Nanobody edits against a Spiroplasma lipoprotein

The target is a lipoprotein from Spiroplasma: MKKILSILGTINLLWISTTSLVSCHDSNTFTEKTNDVGEWKGVSLPLNYFIKNNDNKYYAISHLQQNNWIINLFYNDNNLNKLVLEPNYKVWQWKLDTIPNLPKINKQGNIVLE

The starting nanobody, numbered sequentially along its chain: QVQLQESGGGLVQAGGSLRLSCAASGGTISHLYLAWFRQAPGKAREFAAGIDLNGNRTDYEDSVKGRFTISRDNAKNTMYLQMNSLKPEDTAVYYCAAGKIWQDGYGRPPENYDYWGKGTQVTVSS

Computed backbone of the complex, before any changes:
């Protein structure tokens, strides 16, 4: 289901199939390794991480859509609908207790400082 | 779970002002992107104004820019729309909306919002 472009009105970040079809590579497959940038901590997460964990942290996720890198910002709490990751997603976790701005990304889909 | 309720609509003369409020219950707006949309009779619902999670960035449709001001008060769990220099073409039902996920350039389509109020009528007479 597609949250970004979804006409269904649900929060699916457009990355995966229905709820019954979680990733075919569950806890043994991880997102791409990323480097820290400012207060964004680079993380590599199992593809089912947000289904199983509500850690009350902000996340930024970039992925390639139609040859353009897209970045999304969300708060991972119990109000977040299911989100299944893909191995080529790049993931950062906000280090602080403040509310972050949506970060900018470069042509490789990595967060850059203002 | 988050429920939104608009207030402050009504009838006003052209050139007048109104302040709309959007009160949230059942959850906090602190982690949400917020927006006002409006819908005139027989027309599509249109983006009017948006404000990011911390209030640092705002976005306005050209026809309201300079006249409308969106703001948020996370402590009061409320969003506002100050509407000045109102025109008859501002007549519409105004809706508040909130979204869980924010992507730059995607704050204007209504399908990117998860929670909606019931709307409040604003009527601007000549």
């Amino acid at each position: 289901m597609k949250k970004i472009l979804s006409i269904l009105g649900t929060i699916n970040l457009l990355w995966i199939s229905t709820t019954s079809l979680v990733s075919c590579h569950d806890s043994n497959t991880f997102t791409e390794k990323t480097n820290d940038v400012g207060e964004w901590k680079g993380v590599s997460l199992p593809l089912n991480y947000f289904i199983k964990n509500n850690d009350n942290k902000y996340y930024a996720i970039s992925h390639l859509q139609q040859n353009n890198w897209i970045i999304n910002l969300f708060y991972n709490d119990n109000n977040l609908n299911k989100l299944v990751l893909e191995p080529n997603y790049k993931v950062w976790q906000w280090k602080l207790d403040t509310i972050p701005n949506l970060p900018k990304i470069n042509k490789q889909g990595n967060i850059v400082l203002e | 779970q988050v429920q939104l309720q608009e207030s402050g609509g009504g009838l006003v003369q052209a050139g007048g002002s109104l302040r709309l409020s959007c009160a949230a219950s059942g959850g906090t707006i602190s982690h949400l992107y917020l927006a006002w949309f409006r819908q005139a009779p027989g027309k599509a619902r249109e983006f009017a104004a948006g404000i990011d999670l911390n209030g640092n960035r705002t976005d306005y449709e050209d026809s309201v820019k300079g006249r409308f001001t969106i703001s948020r008060d996370n402590a009061k769990n409320t969003m506002y729309l100050q509407m000045n220099s109102l025109k008859p073409e501002d007549t519409a039902v105004y809706y508040c909306a909130a979204g869980k996920i924010w992507q730059d350039g995607y704050g204007r389509p209504p399908e990117n919002y998860d929670y909606w109020g019931k709307g409040t009528q604003v009527t601007v007479s000549s």

All structures and binding effects here are computed predictions, not measurements.

The binder's Leu53, in CDR2, packs on the target's Ile99. Does the Leu53 to Arg mutant show enhanced affinity over the starting design?

Prediction: No, greatly diminished. No reliable pose emerges, so the new contacts are unknown. A long, charged side chain probably suits this hydrophobic spot poorly.

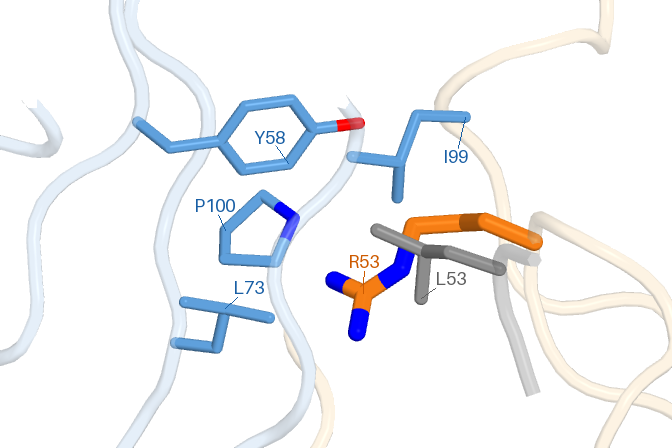
Leu53 to Arg near the target's Tyr58 and Ile99, with the old side chain gray, the new one orange and target residues blue. Each close-up shows one of several predicted models, with close polar atoms joined by dashes; some don't hold up in repeat predictions, and the text doesn't count them.

The starting design remains the current lead. Its Leu53 rests on the target's Ile99, and its Glu111, in CDR3, grazes the target's Lys3 and Ser6. Is a mutant with Leu53 to Val and Glu111 to Tyr a stronger or weaker binder?

Prediction: Weaker. Val53 still packs on Ile99, while Tyr111 finds no stable partner. The pose shifts and the binder's Asp104 gains a backbone hydrogen bond with the target's Ile71, so the contacts do not explain the loss.

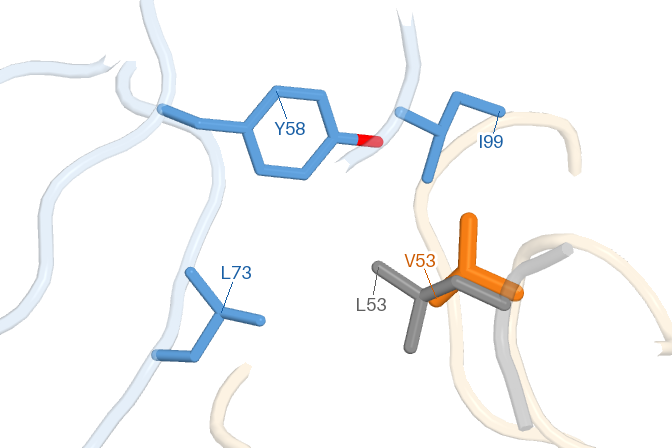
Leu53 to Val near the target's Tyr58, Leu73 and Ile99.

In the binder's CDR1, His31 hydrogen-bonds to the target's Tyr58 and packs on its Tyr75. Asn112, in CDR3, has no steady contact. His31 to Phe with Asn112 to Thr: keep or toss?

Prediction: Toss; binding worsens sharply, and the mutant has no dependable pose. Phenylalanine cannot make histidine's hydrogen bond, a plausible cause, though the two edits are not separated.

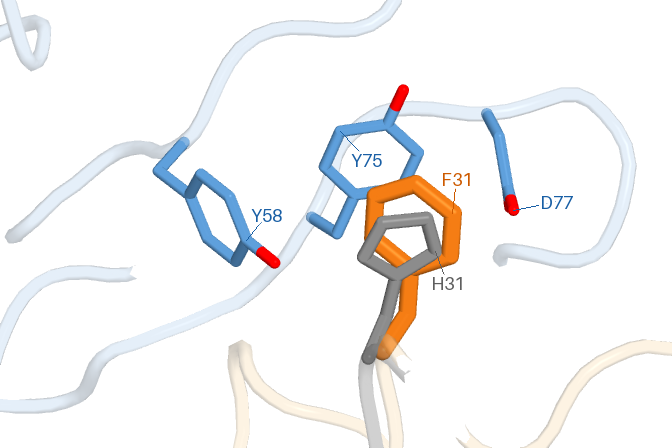
His31 to Phe, laid onto the earlier design's pose, near the target's Tyr58 and Tyr75.

The binder's Ser30, in CDR1, brushes the target's Tyr58 and Ile99. Gln103, in CDR3, packs on the target's Ile70 and Asn72 and hydrogen-bonds to the latter. Can Ser30 to Arg with Gln103 to Ser be regarded as beneficial?

Prediction: Yes, and this becomes the current lead. Arg30 packs on Ile99, while Ser103 bonds to both Asn72 and the backbone of Ile71. Arginine's long stem may cover hydrophobic surface, and small serine may fit closer to the target strand. Either could account for the gain.

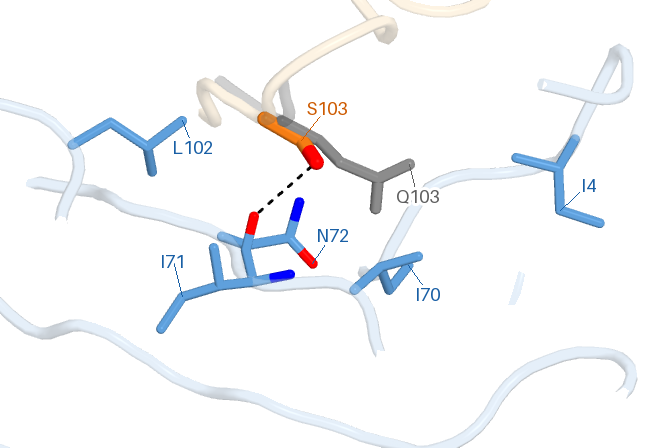
Gln103 to Ser near the target's Ile70, Ile71 and Asn72.

The binder's Tyr106, in CDR3, has no lasting target contact. If only improved binding justifies the expense, does Tyr106 to Thr qualify?

Prediction: It doesn't; binding is about flat, and tyrosine stays. Thr106 has no partner either, suggesting that the ring contributes little.

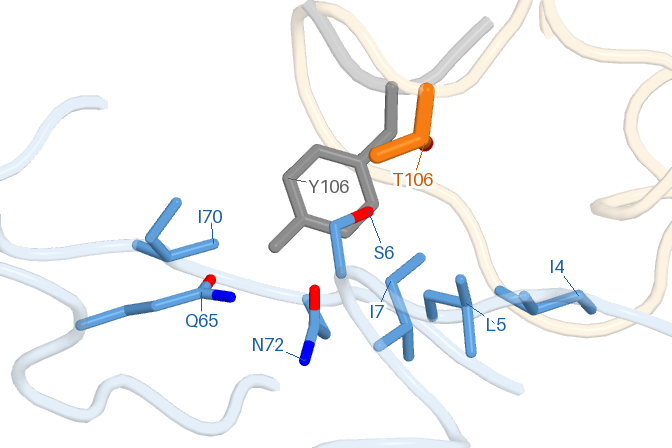
Tyr106 to Thr, with the target's Ile4, Ile70 and Asn72.

The binder's Arg30 packs on the target's Ile99, and Arg57, in CDR2, skims the target's Leu102 and Glu114. Do Arg30 to Trp and Arg57 to Tyr together enhance affinity over the current lead?

Prediction: No, it is much diminished. Trp30 only grazes the target's Tyr58 and Ile99, Tyr57 makes no steady contact, and the binder's Lys100 loses its bond to the target's Asn81. Rigid rings may be poor substitutes for these flexible, charged side chains.

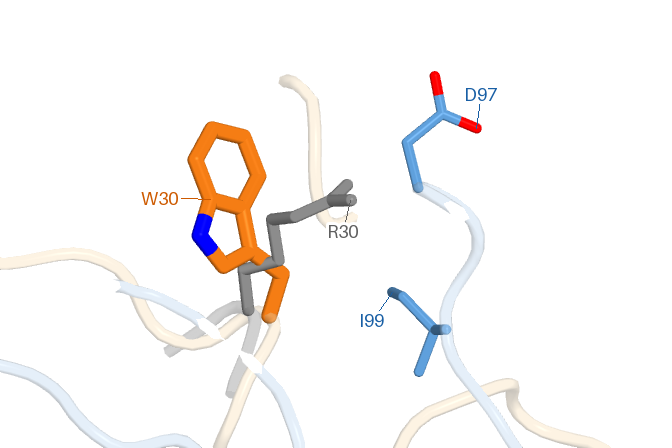
Arg30 to Trp near the target's Asp97 and Ile99.

With the binder's Arg30 still on the target's Ile99, its Glu111 lightly touches the target's Lys3. Is the mutant with Arg30 to Tyr and Glu111 to Leu stronger or weaker?

Prediction: Weaker. Tyr30 keeps the Ile99 packing, Leu111 brushes the target's Thr10, and the binder's Tyr106 gains packing on the target's Asn68. These contacts leave the decline unexplained, though losing either charge might matter.

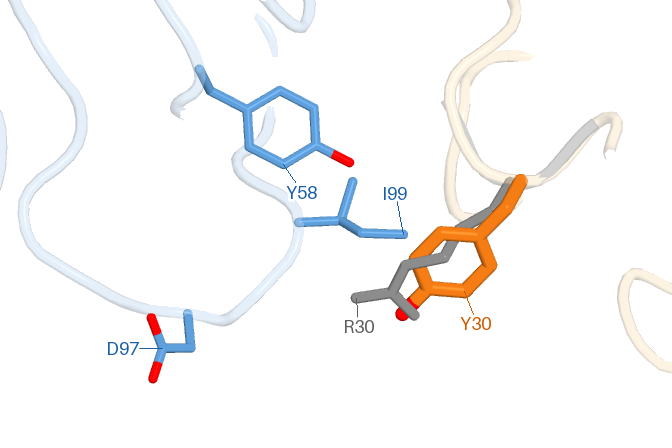
Arg30 to Tyr near the target's Tyr58, Asp97 and Ile99.

In the current lead, Leu53 packs on the target's Tyr58 and Ile99, while Asp104, in CDR3, grazes the target's Ile71 and Leu102. Leu53 to Pro with Asp104 to Glu: keep or toss?

Prediction: Keep; binding improves, and both edits carry forward. Pro53 only brushes Ile99, as Glu104 does Leu102, but the pose shifts and the binder's Asn54 gains a hydrogen bond to the backbone of the target's Pro100. Proline may favorably shape CDR2, although its effect is not isolated.

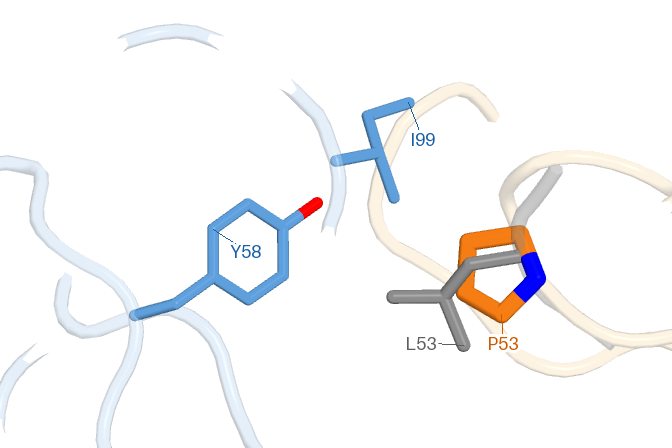
Leu53 to Pro near the target's Tyr58 and Ile99.

The binder's Lys100, in CDR3, packs on the target's Asn79 and hydrogen-bonds to that residue's backbone and to the target's Asn81. Is Lys100 to Met beneficial for engaging the target?

Prediction: No, it is detrimental. The pose shifts, leaving Met100 in faint contact with the target's Leu73, Phe74, Tyr75 and Asn81. Methionine has similar reach but no amino group, so the lost hydrogen bonds are the likely cause.

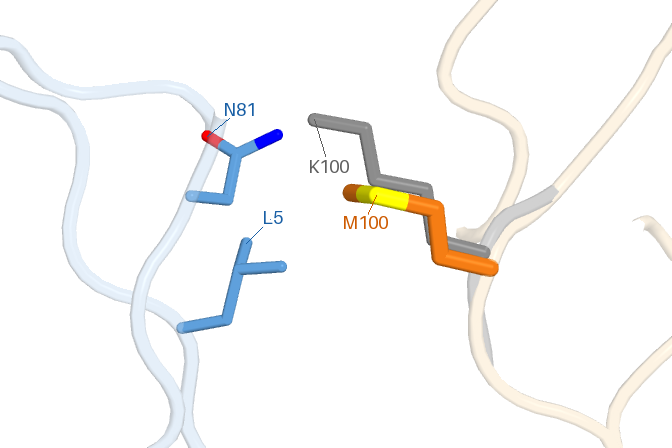
Lys100 to Met near the target's Leu5 and Asn81, with the old binder laid onto the new pose.

The binder's Tyr106 still has no steady partner. Does Tyr106 to Trp qualify for a budget reserved for better binders?

Prediction: It doesn't; binding is roughly level, and the current lead stands. In a shifted pose, Trp106 grazes the target's Asn72, and the binder's Lys100 loses its bond to the target's Asn81. Side-chain size seems to matter little at 106.

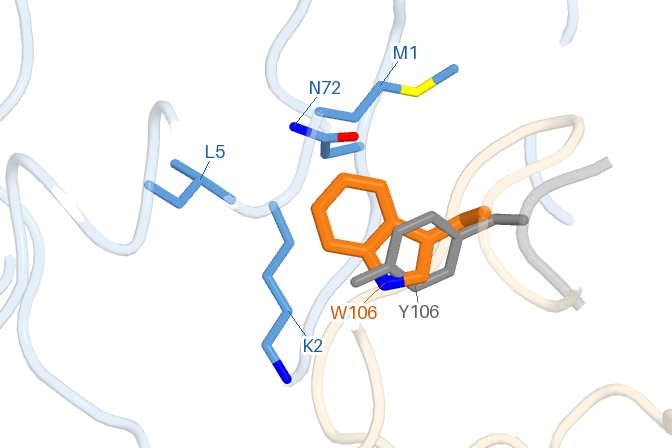
Tyr106 to Trp, with the target's Leu5 and Asn72.

Neither Tyr106 nor Tyr113, also in the binder's CDR3, holds a target contact. Does Tyr106 to Trp combined with Tyr113 to Thr show enhanced affinity?

Prediction: Yes, enhanced, and the pair joins the current lead. Neither new residue makes steady contact, so the reason is not evident. Since Trp106 alone was neutral, the gain points to Thr113, by itself or together with Trp106.

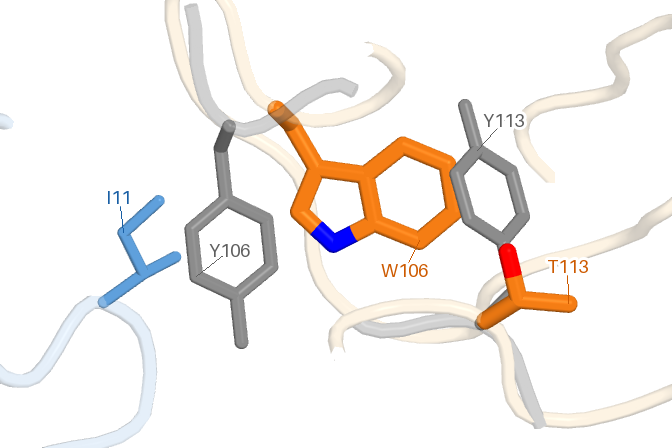
Tyr106 to Trp and Tyr113 to Thr, with the target's Ile11 and the old binder laid onto the new pose.

In the binder's CDR3, Ile101 packs on the target's Asn72 and Phe74, and Ser103 now packs on Asn72 too. Do Ile101 to Pro and Ser103 to Thr make a stronger or weaker binder?

Prediction: Far weaker. The pose shifts, with Pro101 on the target's Leu73 and Thr103 scarcely reaching Asn72. Despite new packing by the binder's His31 and Lys100, Lys100 loses its bond to the target's Asn79 backbone, and the binder's Trp102 stops packing on the target's Tyr58 and Leu73. Proline may distort this stretch beside the target strand, or threonine's methyl may crowd it.

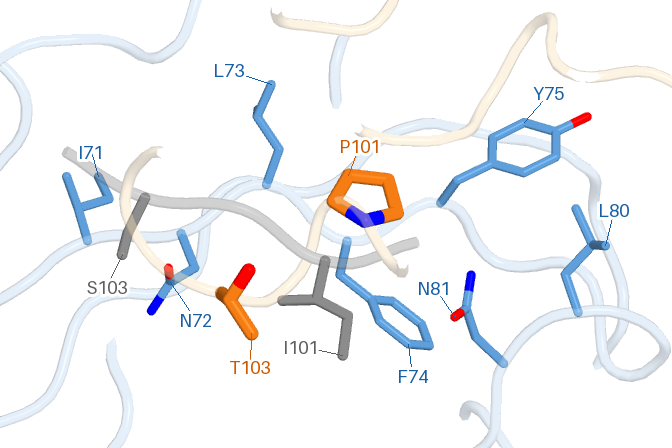
Ile101 to Pro and Ser103 to Thr near the target's Asn72, Leu73 and Phe74.

The binder's Lys100 bonds to the target's Asn79 backbone and Asn81, while Ser103 rests on the target's Asn72. Lys100 to Arg with Ser103 to Lys: keep or toss?

Prediction: Toss; binding worsens greatly. In a shifted pose, Arg100 retains only the Asn79 backbone bond, and Lys103 packs on Asn72. Positive charge alone may not suffice at 100, or lysine may be too long for 103.

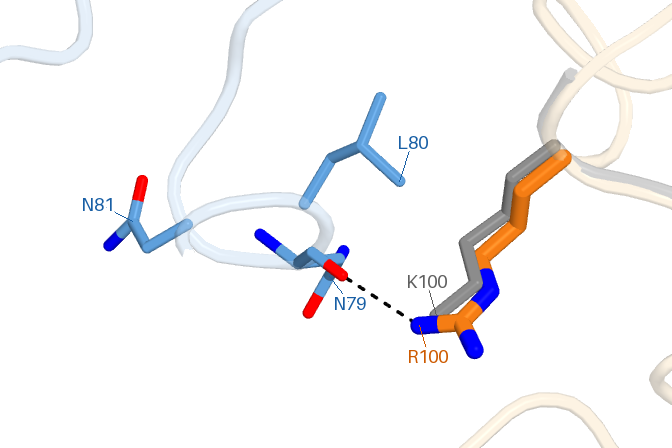
Lys100 to Arg near the target's Asn79, Leu80 and Asn81.

Late in the binder's CDR3, Asn112 now packs on the target's Ile11, and Asp114 brushes the target's Asn81. Can Asn112 to Tyr with Asp114 to His be considered beneficial?

Prediction: No, it is detrimental. The pose moves and neither new residue holds a contact. Small polar side chains may fit this edge better than rings.

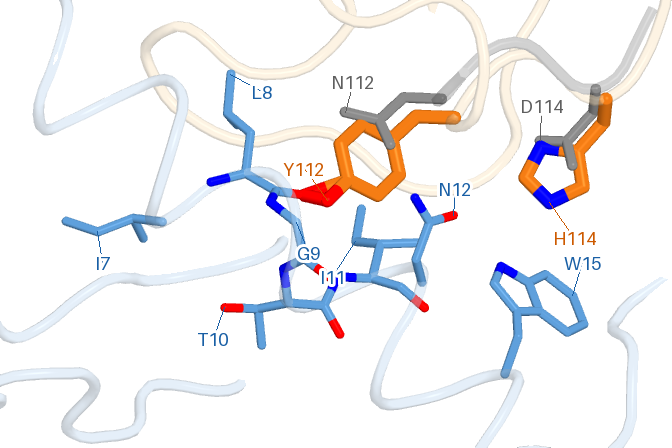
Asn112 to Tyr and Asp114 to His, with the target's Ile7, Thr10 and Ile11.

The binder's Gly99, at the start of CDR3, has no steady target contact. If only gains in binding are worth paying for, does Gly99 to Leu qualify?

Prediction: It qualifies; binding goes up, making this the current lead. Leu99 has no target partner either, but the pose shifts. The binder's Asp114 gains a hydrogen bond to the target's Asn81, while its Trp102 gives up packing on the target's Tyr58. Replacing flexible glycine may steady the loop.

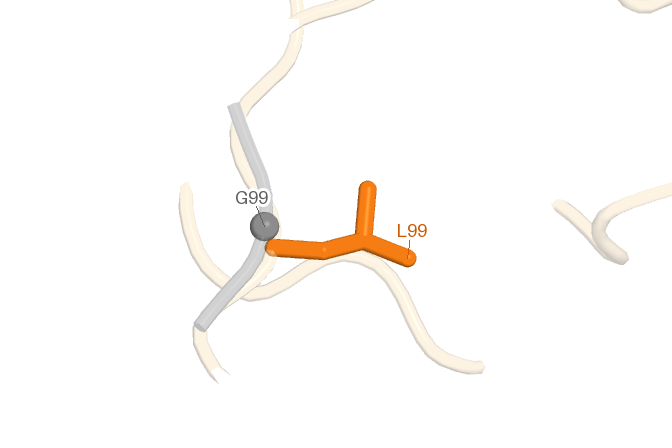
Gly99 to Leu, with no target residue close enough to be drawn.

The binder's Asn56, in CDR2, hydrogen-bonds to the target's Asn101, and Ser103 to the backbone of the target's Ile71. Do Asn56 to Ser and Ser103 to His enhance affinity?

Prediction: No, it is diminished. Ser56 keeps its bond, but His103 trades its own for packing on the target's Ile70 and Asn72. The binder's Asn54 also loses its bond to the target's Pro100 backbone. The added packing apparently cannot repay these losses.

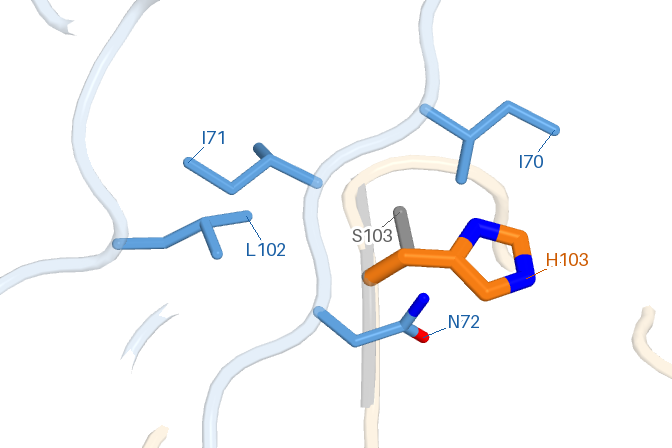
Ser103 to His near the target's Ile70, Ile71 and Asn72.

The binder's Glu104 grazes the target's Ile71 and Leu102, and Asp114 bonds to the target's Asn81. Is the mutant with Glu104 to Arg and Asp114 to Gly stronger or weaker?

Prediction: Much weaker. Arg104 has no stable contact, and Gly114 merely brushes the target's Leu80. The pose shifts, giving the binder's His31 and Lys100 new partners, but Lys100 loses Asn81, Ile101 loses Leu80, and Trp102 loses its backbone bond with the target's Leu73. Removing these acidic side chains may unsettle CDR3 as a whole.

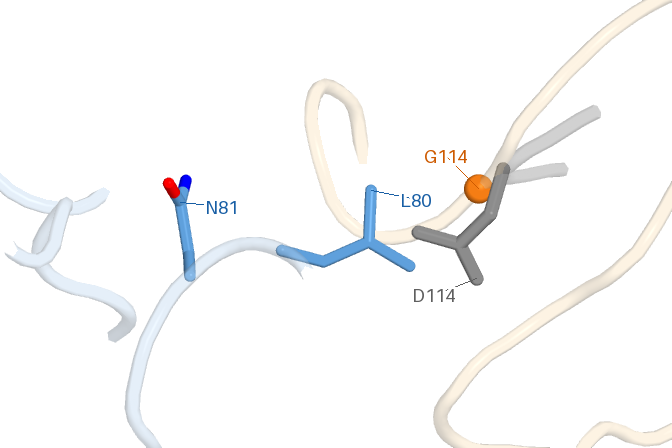
Asp114 to Gly near the target's Leu80 and Asn81.

The binder's Asp52, in CDR2, skims the target's Leu102, and Ser103 bonds to the target's Ile71 backbone. Asp52 to Asn with Ser103 to Asn: keep or toss?

Prediction: Toss; binding worsens. In a shifted pose, Asn52 bonds to the target's Asn101, the binder's Arg57 packs there too, and Asn103 bonds to and packs on the target's Asn72. However, Ser103's bond to Ile71 and Asn54's bond to the target's Pro100 are gone, suggesting that these bonds to the backbone are worth more than their replacements.

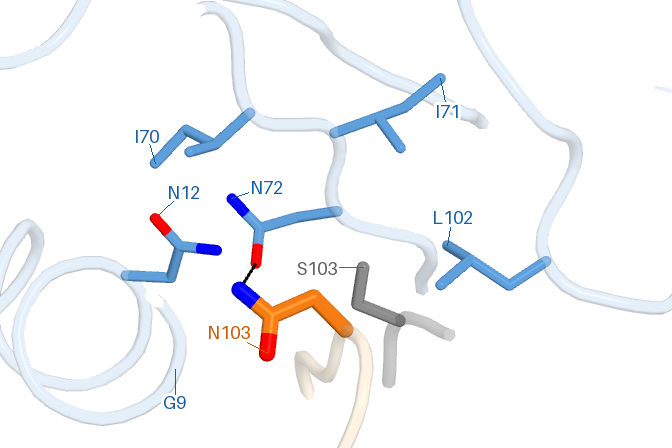
Ser103 to Asn near the target's Ile70, Ile71 and Asn72.

The best design overall carries Ser30 to Arg, Leu53 to Pro, Gly99 to Leu, Gln103 to Ser, Asp104 to Glu, Tyr106 to Trp and Tyr113 to Thr. It has a confidently modelled interface and is predicted to bind far better than the start.

Its sequence is: QVQLQESGGGLVQAGGSLRLSCAASGGTIRHLYLAWFRQAPGKAREFAAGIDPNGNRTDYEDSVKGRFTISRDNAKNTMYLQMNSLKPEDTAVYYCAALKIWSEGWGRPPENTDYWGKGTQVTVSS

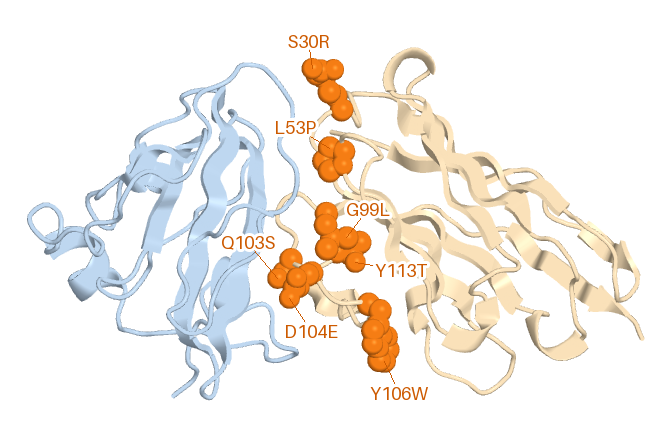
The final complex, with the target pale blue, the binder pale orange and side chains that differ from the start as orange spheres.

The predictions favor a CDR3 set against the target strand from Ile70 to Tyr75. The binder's hydrophobic Ile101 packs on the target's Ile7, Asn72, Phe74 and Leu80, while its aromatic Trp102 covers Leu73 and Phe74 and pairs backbones with Leu73. Small, polar Ser103 reaches the Ile71 backbone. Every larger replacement for that serine fared worse, though always alongside another edit. The target's Asn79 and Asn81 loop favors hydrogen-bonding partners, here the binder's Lys100 and Asp114.

Around the target's Ile99, the favored binder residues are Arg30 and compact Pro53 for packing, with Asn54 and Asn56 bonding to the loop from Ile99 to Asn101. The binder's His31 supplies a polar ring for the target's Tyr58 and Tyr75. Away from direct contact, Leu99 and Thr113 appear helpful, and position 106 is tolerant.

The predictions argue against arginine at binder position 53 and methionine at 100. Less certainly, because the edits came in pairs, they also disfavor aromatic rings at 30, phenylalanine at 31, proline at 101 and removal of the acidic side chains at 104 and 114.